Our target was the small ribosomal subunit protein bS16 from Bdellovibrionota, with this sequence: MLTVRLSRGGRKNDPVYTIVVTDSRKSRDGGFLEKLGQYNPHDATSLKNVKVDRLKALVASGATLSDTVRTLLSNQKIAL

Our starting binder was an antibody Fv, made of these heavy and light variable domains: VH: QVQLVQSGAEVKKPGASVKVSCKASGYTLTKFLINWMRQAPGQGLEWMGWIIPLLGETKYADKFQGRVTFTLDTSISTAYMELSRLRSDDTAVYYCARPMEGATPLLYWGQGTLVTVSS VL: DVVMTQSPLSLPVTLGQPASISCRSSQSLVDSKGNNLLHWYLQKPGQSPQLLIYKASDRFSGVPDRFSGSGSGTDFTLKISRVEAEDVGVYYCMQSLGSTRTFGQGTKLEIK

Structure prediction before any mutation:
Amino acid sequence: MLTVRLSRGGRKNDPVYTIVVTDSRKSRDGGFLEKLGQYNPHDATSLKNVKVDRLKALVASGATLSDTVRTLLSNQKIAL
Amino acid sequence: QVQLVQSGAEVKKPGASVKVSCKASGYTLTKFLINWMRQAPGQGLEWMGWIIPLLGETKYADKFQGRVTFTLDTSISTAYMELSRLRSDDTAVYYCARPMEGATPLLYWGQGTLVTVSS
Amino acid sequence: DVVMTQSPLSLPVTLGQPASISCRSSQSLVDSKGNNLLHWYLQKPGQSPQLLIYKASDRFSGVPDRFSGSGSGTDFTLKISRVEAEDVGVYYCMQSLGSTRTFGQGTKLEIK
Repeated sequence: MLTVRLSRGGRKNDPVYTIVVTDSRKSRDGGFLEKLGQYNPHDATSLKNVKVDRLKALVASGATLSDTVRTLLSNQKIAL
Repeated sequence: QVQLVQSGAEVKKPGASVKVSCKASGYTLTKFLINWMRQAPGQGLEWMGWIIPLLGETKYADKFQGRVTFTLDTSISTAYMELSRLRSDDTAVYYCARPMEGATPLLYWGQGTLVTVSS
Repeated sequence: DVVMTQSPLSLPVTLGQPASISCRSSQSLVDSKGNNLLHWYLQKPGQSPQLLIYKASDRFSGVPDRFSGSGSGTDFTLKISRVEAEDVGVYYCMQSLGSTRTFGQGTKLEIK
């Protein structure tokens, strides 16, 4: 099952989050299949490079959104 | 309209803890950071850190690391700041604040909470 | 850590005269889009701080046009063209570059 979630990256004291799709049987820290956007809550433009068409395709094919990603997209008024 | 309403004044003894609440209304709590500041009597503003309500992640200014904890109750749109092992120099007005939409300045401020630490 | 230094710390001004407040940062406050992430606040006696100027020079809605901000990089200035009695209070600059926030020490504006 494919899951869309946030992946924490960046420096120890300056983290950047990436929206990724993963296989639900893989470690969250160990692997993702593709990057779908970037989230940095400290920036004025907190959500960047969101691949909306790709997200729509993934959801249509049965991928699930984590609660955090669902809330993030809703907060930014992105409908899938 | 966007509003941050803080809990009332508190008097504490040295060594105790205090927990200040900041209730958000007029917007979705998980959309913006909540910053915490304090201001000792007659002194300037001091940033204590922030919490990202969406993630529950926190950053604390080095001075407060180990004594302060930011928490949330999203079901009642409320952020909390807890400061432990209080000292007399922790006497201050404590503020929560939220940034402007689309920019980073702190636009909406709570009314402040006076915490007095005295023996 | 970014250090913010304001001057003067005390500013007595005659009503109707101009006032100028300086804010200097220990490092550039320019973000990747070229914005100067330096903001000005006024704290009137007994009140919470209120936003005056953001991104060095943008006046917040409802702020009188006698307030203006200028500067870039590390050196910033807030100017009041004609001080009114309601301008009394403490002025703070604040930086918001990256994940930390830092206030200047404050400038207390008083009417002579």

Let's get our bearings at the site. On the target, it took in the helical residues T68, T71, L72, N75 and Q76, the strand residues L6, R8, P15, Y17 and Y39, and the loop residues N13, P41, H42, D43 and A44. I'll prefix antibody residues with H: for the heavy chain and L: for the light, so anything without a prefix belongs to the target. Numbering runs sequentially along each chain and follows no antibody scheme.

Every structure and outcome here was predicted by a model, and none was checked at the bench. A script chose the mutations, and each candidate was built on and compared with the best design so far, which I'll call the working design. At first, that was the starting antibody.

The first candidate carried H:L33S, in CDR-H1, and was predicted to bind more weakly. Serine is smaller and more polar than leucine, so it offers less surface for hydrophobic packing. But the model could not place either this candidate or the starting antibody reliably on the target, so I can't point to a lost contact.

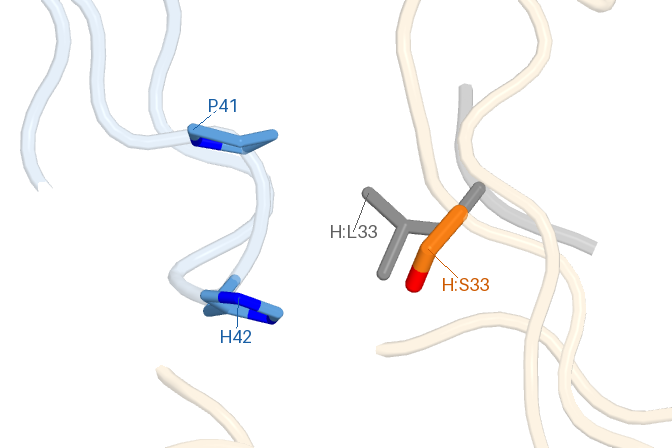
H:L33S is shown near P41 and H42, with the old side chain in gray, the new one in orange and target residues in blue. Here and below, any dashes link polar atoms that lie close in one sampled model; a bond that most other predictions lack is treated as absent in the text.

Next came H:L54F, in CDR-H2, which was expected to be a weaker binder. Phenylalanine kept the position hydrophobic while adding a large, flat ring. With the binding geometry unsettled before and after, we can't tell whether that bulk was responsible.

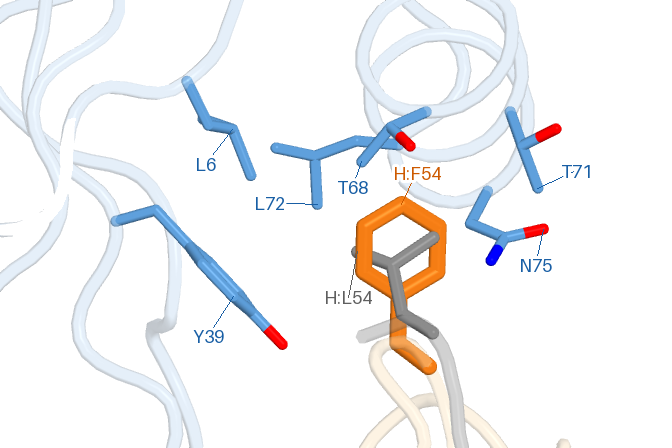
H:L54F appears with target residues including Y39, T68, T71 and L72.

At the same position, H:L54V made the antibody less likely to bind, by the model. Valine is shorter than leucine and branches closer to the backbone. Again there was no dependable structure to explain the result.

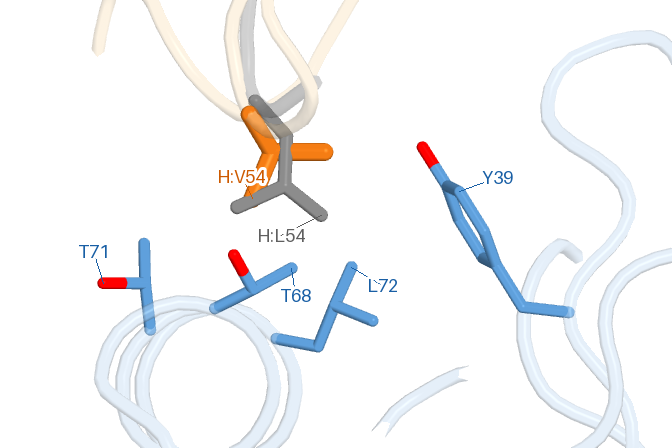
This view shows H:L54V beside the target's Y39, T68, T71 and L72.

With H:L54I, the prediction was also for weaker binding. Isoleucine has the same atoms as leucine, differently branched, which hinted that shape mattered here, although the antibody's placement remained uncertain. The working design kept its leucine.

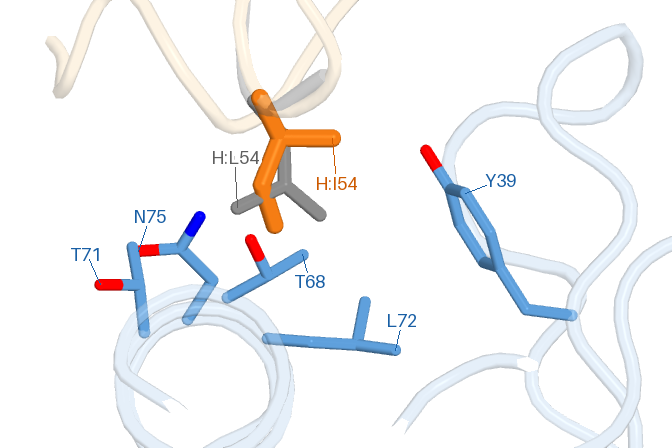
H:L54I is drawn with target residues Y39, T68, T71, L72 and N75.

Over on the light chain, the candidate with L:R101Y in CDR-L3 was expected to be a weaker binder. A flexible, positively charged side chain gave way to a neutral aromatic one. Neither version settled convincingly on the target, so the cause stayed open.

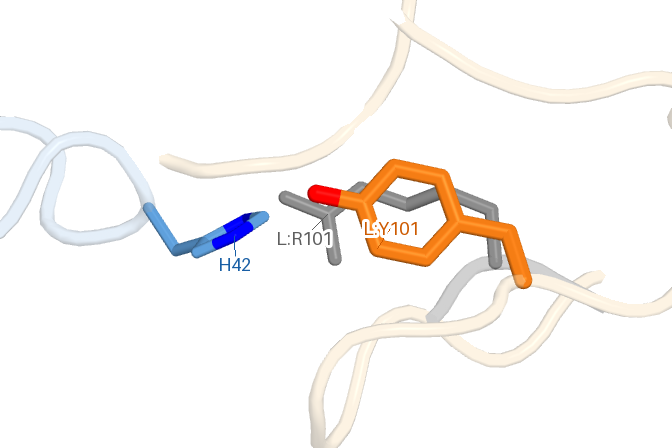
Here is L:R101Y alongside the target's H42.

Back in CDR-H1, H:T30Q was predicted to bind more weakly. Threonine and glutamine can both form hydrogen bonds, but glutamine holds its polar group farther out on a more flexible arm. There were no trustworthy contacts to compare, and the mutation was set aside.

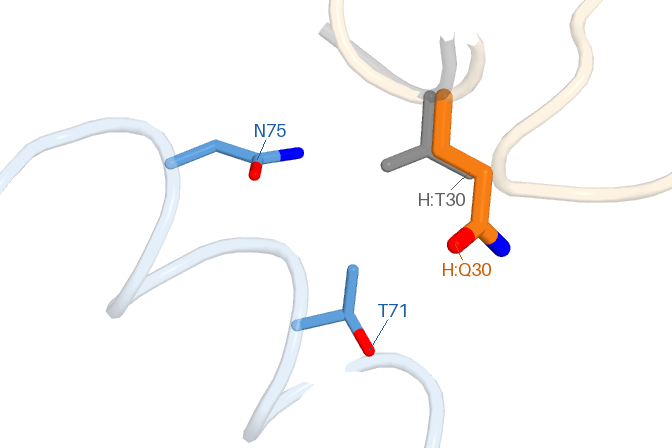
H:T30Q is shown with T71 and N75 of the target.

H:E57N, in CDR-H2, left the antibody about as likely to bind as before, by the model. Where the starting antibody had no clear placement, this candidate showed a hydrogen bond from H:N57 to Y17. An amide is a reasonable partner for a tyrosine hydroxyl, but that bond came with no overall advantage, and the starting antibody remained the working design.

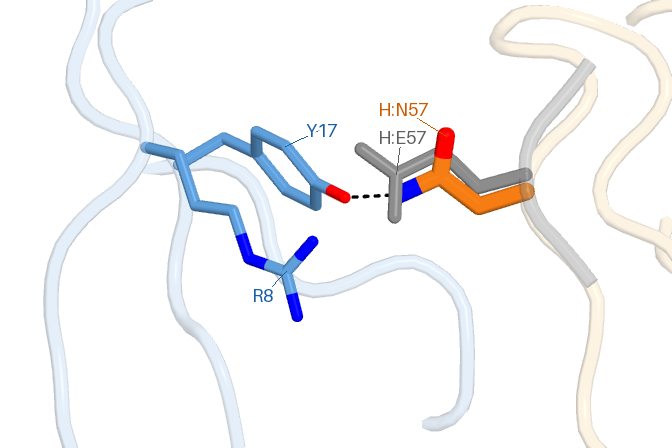
This close-up shows H:E57N with the target's R8 and Y17.

Then came H:P99K, in CDR-H3, and it was predicted to bind far more tightly. With proline, the model had been unsure where the antibody sat. With lysine it gave a defined complex, in which H:K99 formed a hydrogen bond to the backbone of A44. Lysine carries a donor at the end of a long arm, well suited to reaching a carbonyl in a target loop, whereas proline has no donor at all. Removing proline may also have freed CDR-H3 to change shape, and this comparison can't separate the two effects. The candidate became the working design.

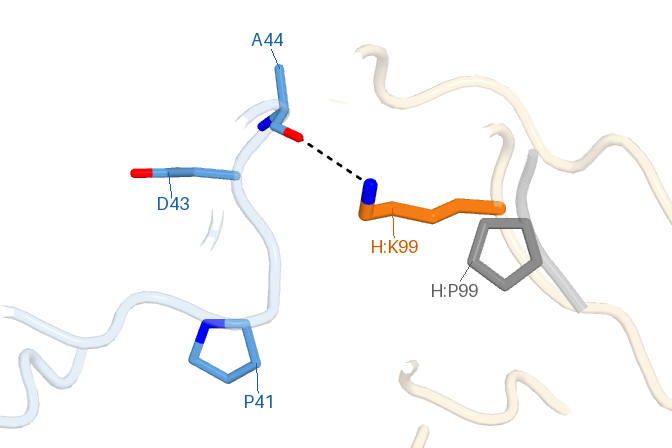
H:P99K appears beside target residues P41, D43 and A44.

On that background, H:K59Q in CDR-H2 made little difference to predicted binding. The lysine had only grazed N13, and the glutamine did the same. That suggested a peripheral position where the positive charge mattered little, and the lysine stayed.

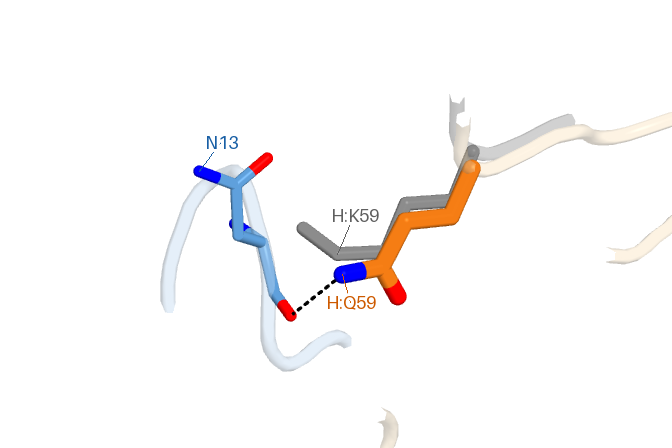
H:K59Q is drawn next to the target's N13.

The candidate with H:L54D was expected to be a far weaker binder. In the working design, H:L54 nestled against Y39, T68, T71 and L72, where an aromatic ring, threonine methyl groups and a leucine offered a largely nonpolar surface. With aspartate, the model lost its clear picture of the complex. A likely reason is that a short, charged side chain covers such a surface poorly and is costly to pull out of water.

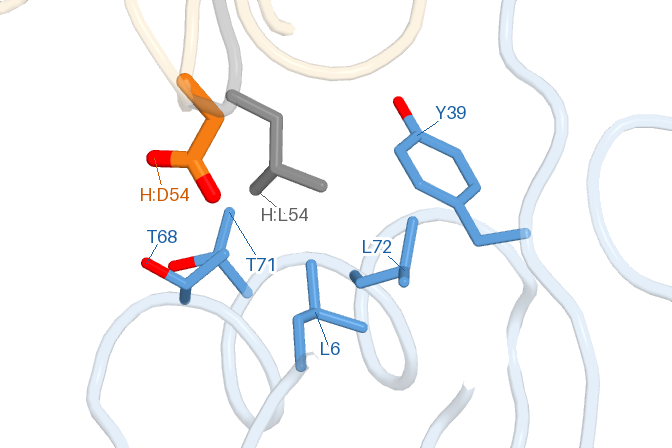
H:L54D is shown among target residues L6, Y39, T68, T71 and L72.

H:L54Y made the antibody far less likely to bind, by the model. Leucine's packing between Y39 and the target helix again gave way to an uncertain placement. Tyrosine has plenty of nonpolar surface, so I would suspect that its long, rigid shape or its hydroxyl fitted this spot badly.

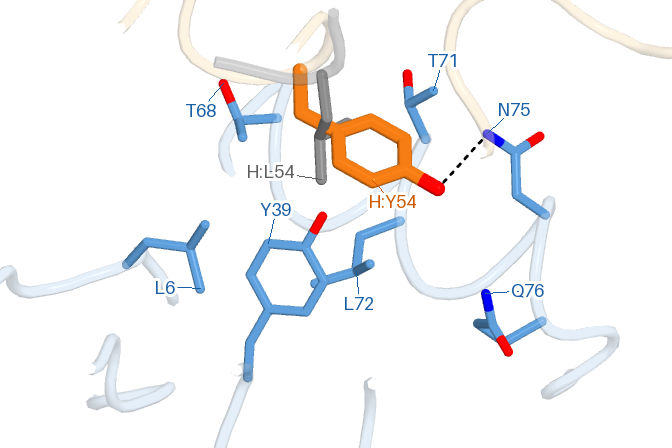
Here H:L54Y appears with target residues including Y39, L72, N75 and Q76.

Moving to CDR-H1, H:T28P was predicted to bind more tightly. Threonine and proline each made only glancing contact with N75, so the contacts don't explain the gain. Proline restricts the backbone and may have helped hold the loop in a suitable shape, but that is conjecture. The mutation was carried forward, making the working design H:T28P/H:P99K.

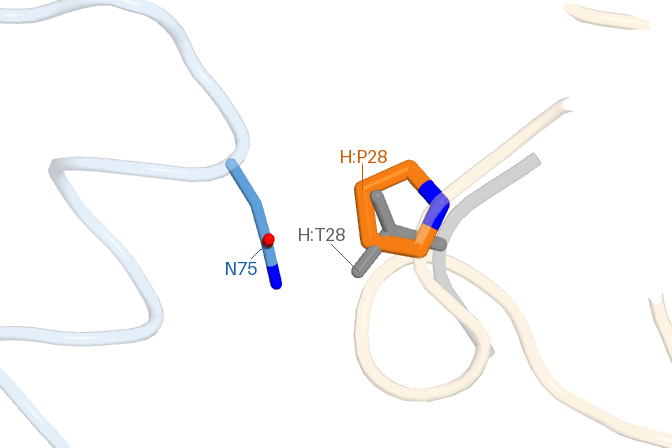
This view shows H:T28P and the target's N75.

L:R101Y was then made in this working design, and predicted binding was essentially unchanged. The arginine had brushed H42, while the tyrosine kept no consistent contact with the target. Elsewhere, a hydrogen bond from the backbone of H:T30 to N75 disappeared, apparently at little net cost. The mutation was not kept. Notice that it had been unfavorable in the starting antibody, so a mutation's effect can depend on its background.

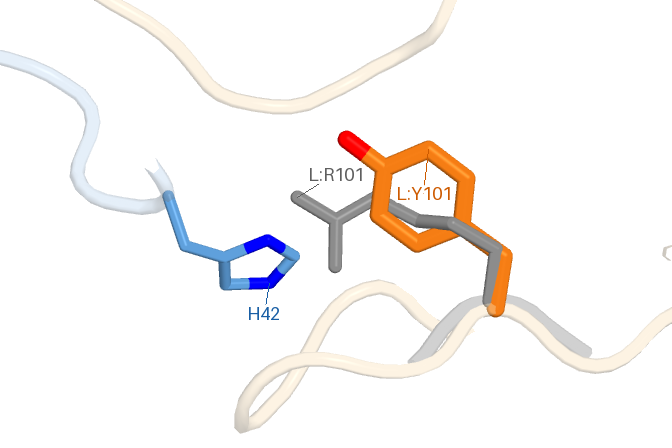
L:R101Y is pictured with H42 of the target.

For H:L54Q, the prediction was much weaker binding. Leucine's contacts with Y39, T68, T71 and L72 were replaced by a complex the model could not pin down. Glutamine is neutral and fairly close to leucine in size, which suggests that polarity was unwelcome on this patch even without a charge.

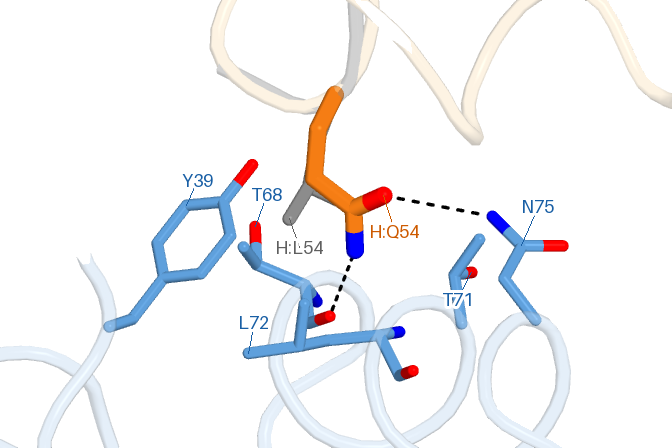
H:L54Q is drawn among the target's Y39, T68, T71, L72 and N75.

H:L54I, this time on the H:T28P/H:P99K background, was expected to give a weaker binder. Isoleucine rested against Y39, T68, T71 and L72 just as leucine had, so its partners alone don't account for the drop. Perhaps branching next to the backbone made the fit less snug. A preference for leucine's particular nonpolar shape would agree with all the substitutions we have seen here.

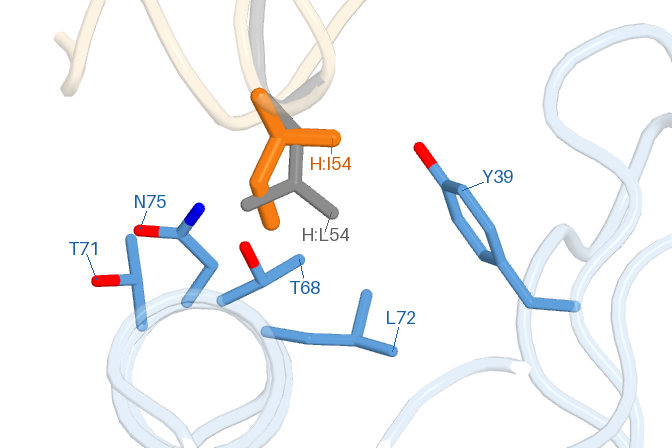
This close-up places H:L54I beside target residues Y39, T68, T71, L72 and N75.

In CDR-L3, L:S99Q was about as likely to bind as the working design, by the model. Both serine and glutamine lay against H42. There seemed to be room for a longer polar side chain but no reward for it, and serine was retained.

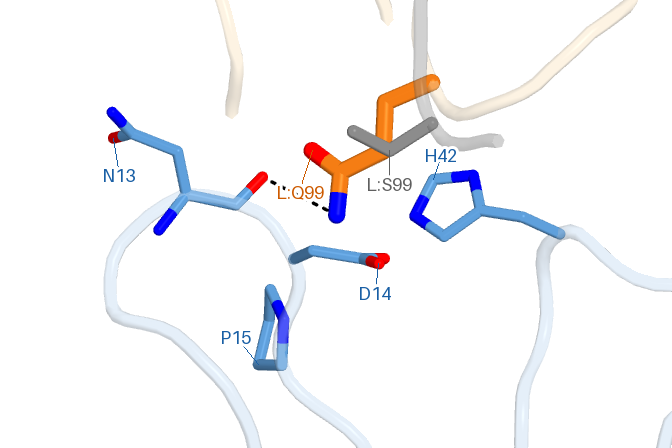
L:S99Q is shown with the target's N13, D14, P15 and H42.

The candidate carrying H:K99H was predicted to bind more weakly. Lysine's hydrogen bond to the A44 backbone was gone, and histidine only skimmed P41. The interface shifted elsewhere too. H:K31 gained a hydrogen bond to the backbone of N75, L:R101 gained one to the backbone of H42, and L:K33 was no longer close to the like-charged K48, but H:W50 lost its packing against H42. Histidine may simply have been too short to stand in for lysine, with the gains failing to offset the losses. The working design kept H:K99.

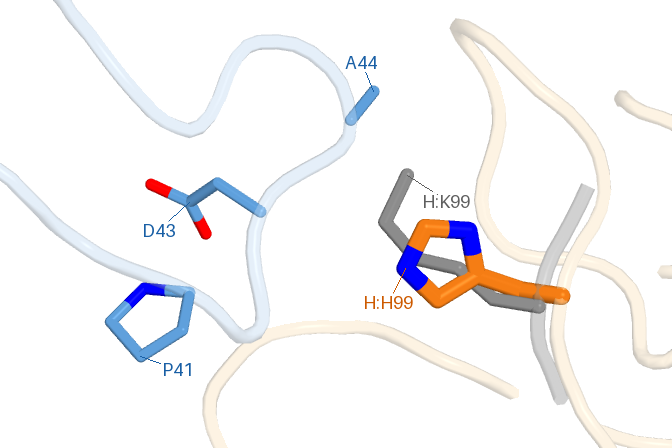
Here is H:K99H near target residues P41, D43 and A44.

With H:L55V, in CDR-H2, the antibody was expected to be a stronger binder. Valine leaned on Y17, as leucine had, and the differences lay around it. H:W50 and H:E57 both gained packing against P15, and L:K33 no longer sat near the positive charge of K48. The smaller side chain may have let CDR-H2 settle closer to the target strand. This candidate became the working design.

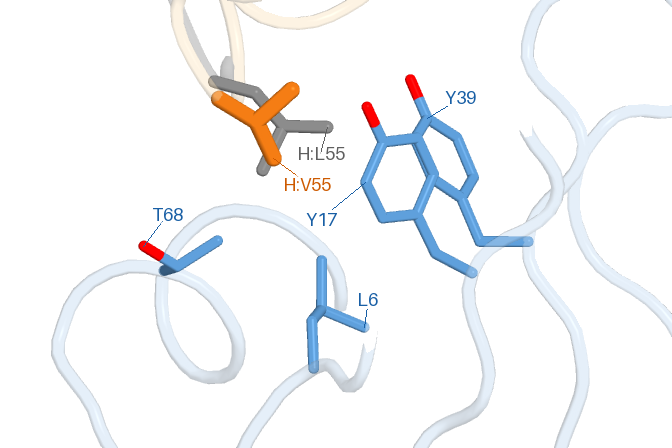
H:L55V appears with the target's L6, Y17, Y39 and T68.

That made H:T28P/H:L55V/H:P99K the best design of the series. Its interface was modelled with confidence, and it was predicted to bind far more tightly than the starting antibody.

Here is its sequence: VH: QVQLVQSGAEVKKPGASVKVSCKASGYPLTKFLINWMRQAPGQGLEWMGWIIPLVGETKYADKFQGRVTFTLDTSISTAYMELSRLRSDDTAVYYCARKMEGATPLLYWGQGTLVTVSS VL: DVVMTQSPLSLPVTLGQPASISCRSSQSLVDSKGNNLLHWYLQKPGQSPQLLIYKASDRFSGVPDRFSGSGSGTDFTLKISRVEAEDVGVYYCMQSLGSTRTFGQGTKLEIK

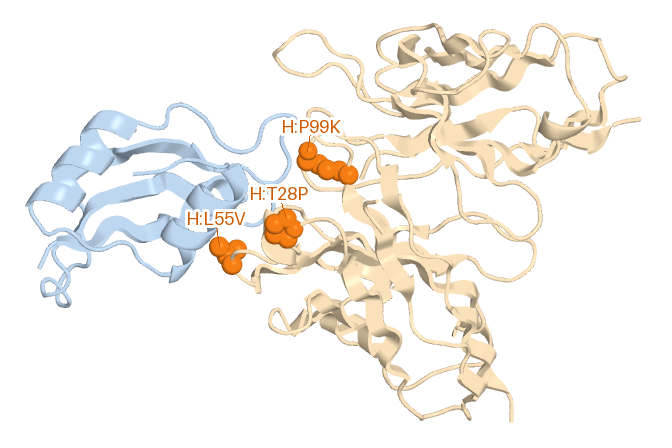
The whole final complex is shown with the target in pale blue, the binder in pale orange and the side chains that differ from the start as orange spheres.

So what does this target want from a binder? The predictions favored an interface carried mostly by the heavy chain, with two positions standing out. One was H:99, where a long hydrogen-bond donor, lysine, reached the backbone of A44. The other was H:54, where leucine fitted against Y39, T68, T71 and L72. They also favored a compact valine at H:55, against Y17, and proline at H:28, beside N75.

Around these, the final model had H:L33 and H:I52 against P41, H:W50 against P15 and H42, H:T104 against A44 and H:K31 against N75. H:T30 touched T71 and hydrogen-bonded to N75, H:E57 formed a salt bridge with R8 and a hydrogen bond to Y17, and L:S99 lay against H42 while hydrogen-bonding to the backbone of N13. Several of those positions were never varied, so their side chains may not be the best possible. The mutations tried at H:57, H:59 and L:99 made little predicted difference.

As for what to avoid, the predictions went against proline or histidine at H:99 and, on the less certain evidence of the starting antibody, against serine at H:33 and glutamine at H:30. Most consistently, they went against replacing H:L54. Aspartate, glutamine and tyrosine were heavily disfavored there, and even phenylalanine, valine and isoleucine were expected to give weaker binders than leucine.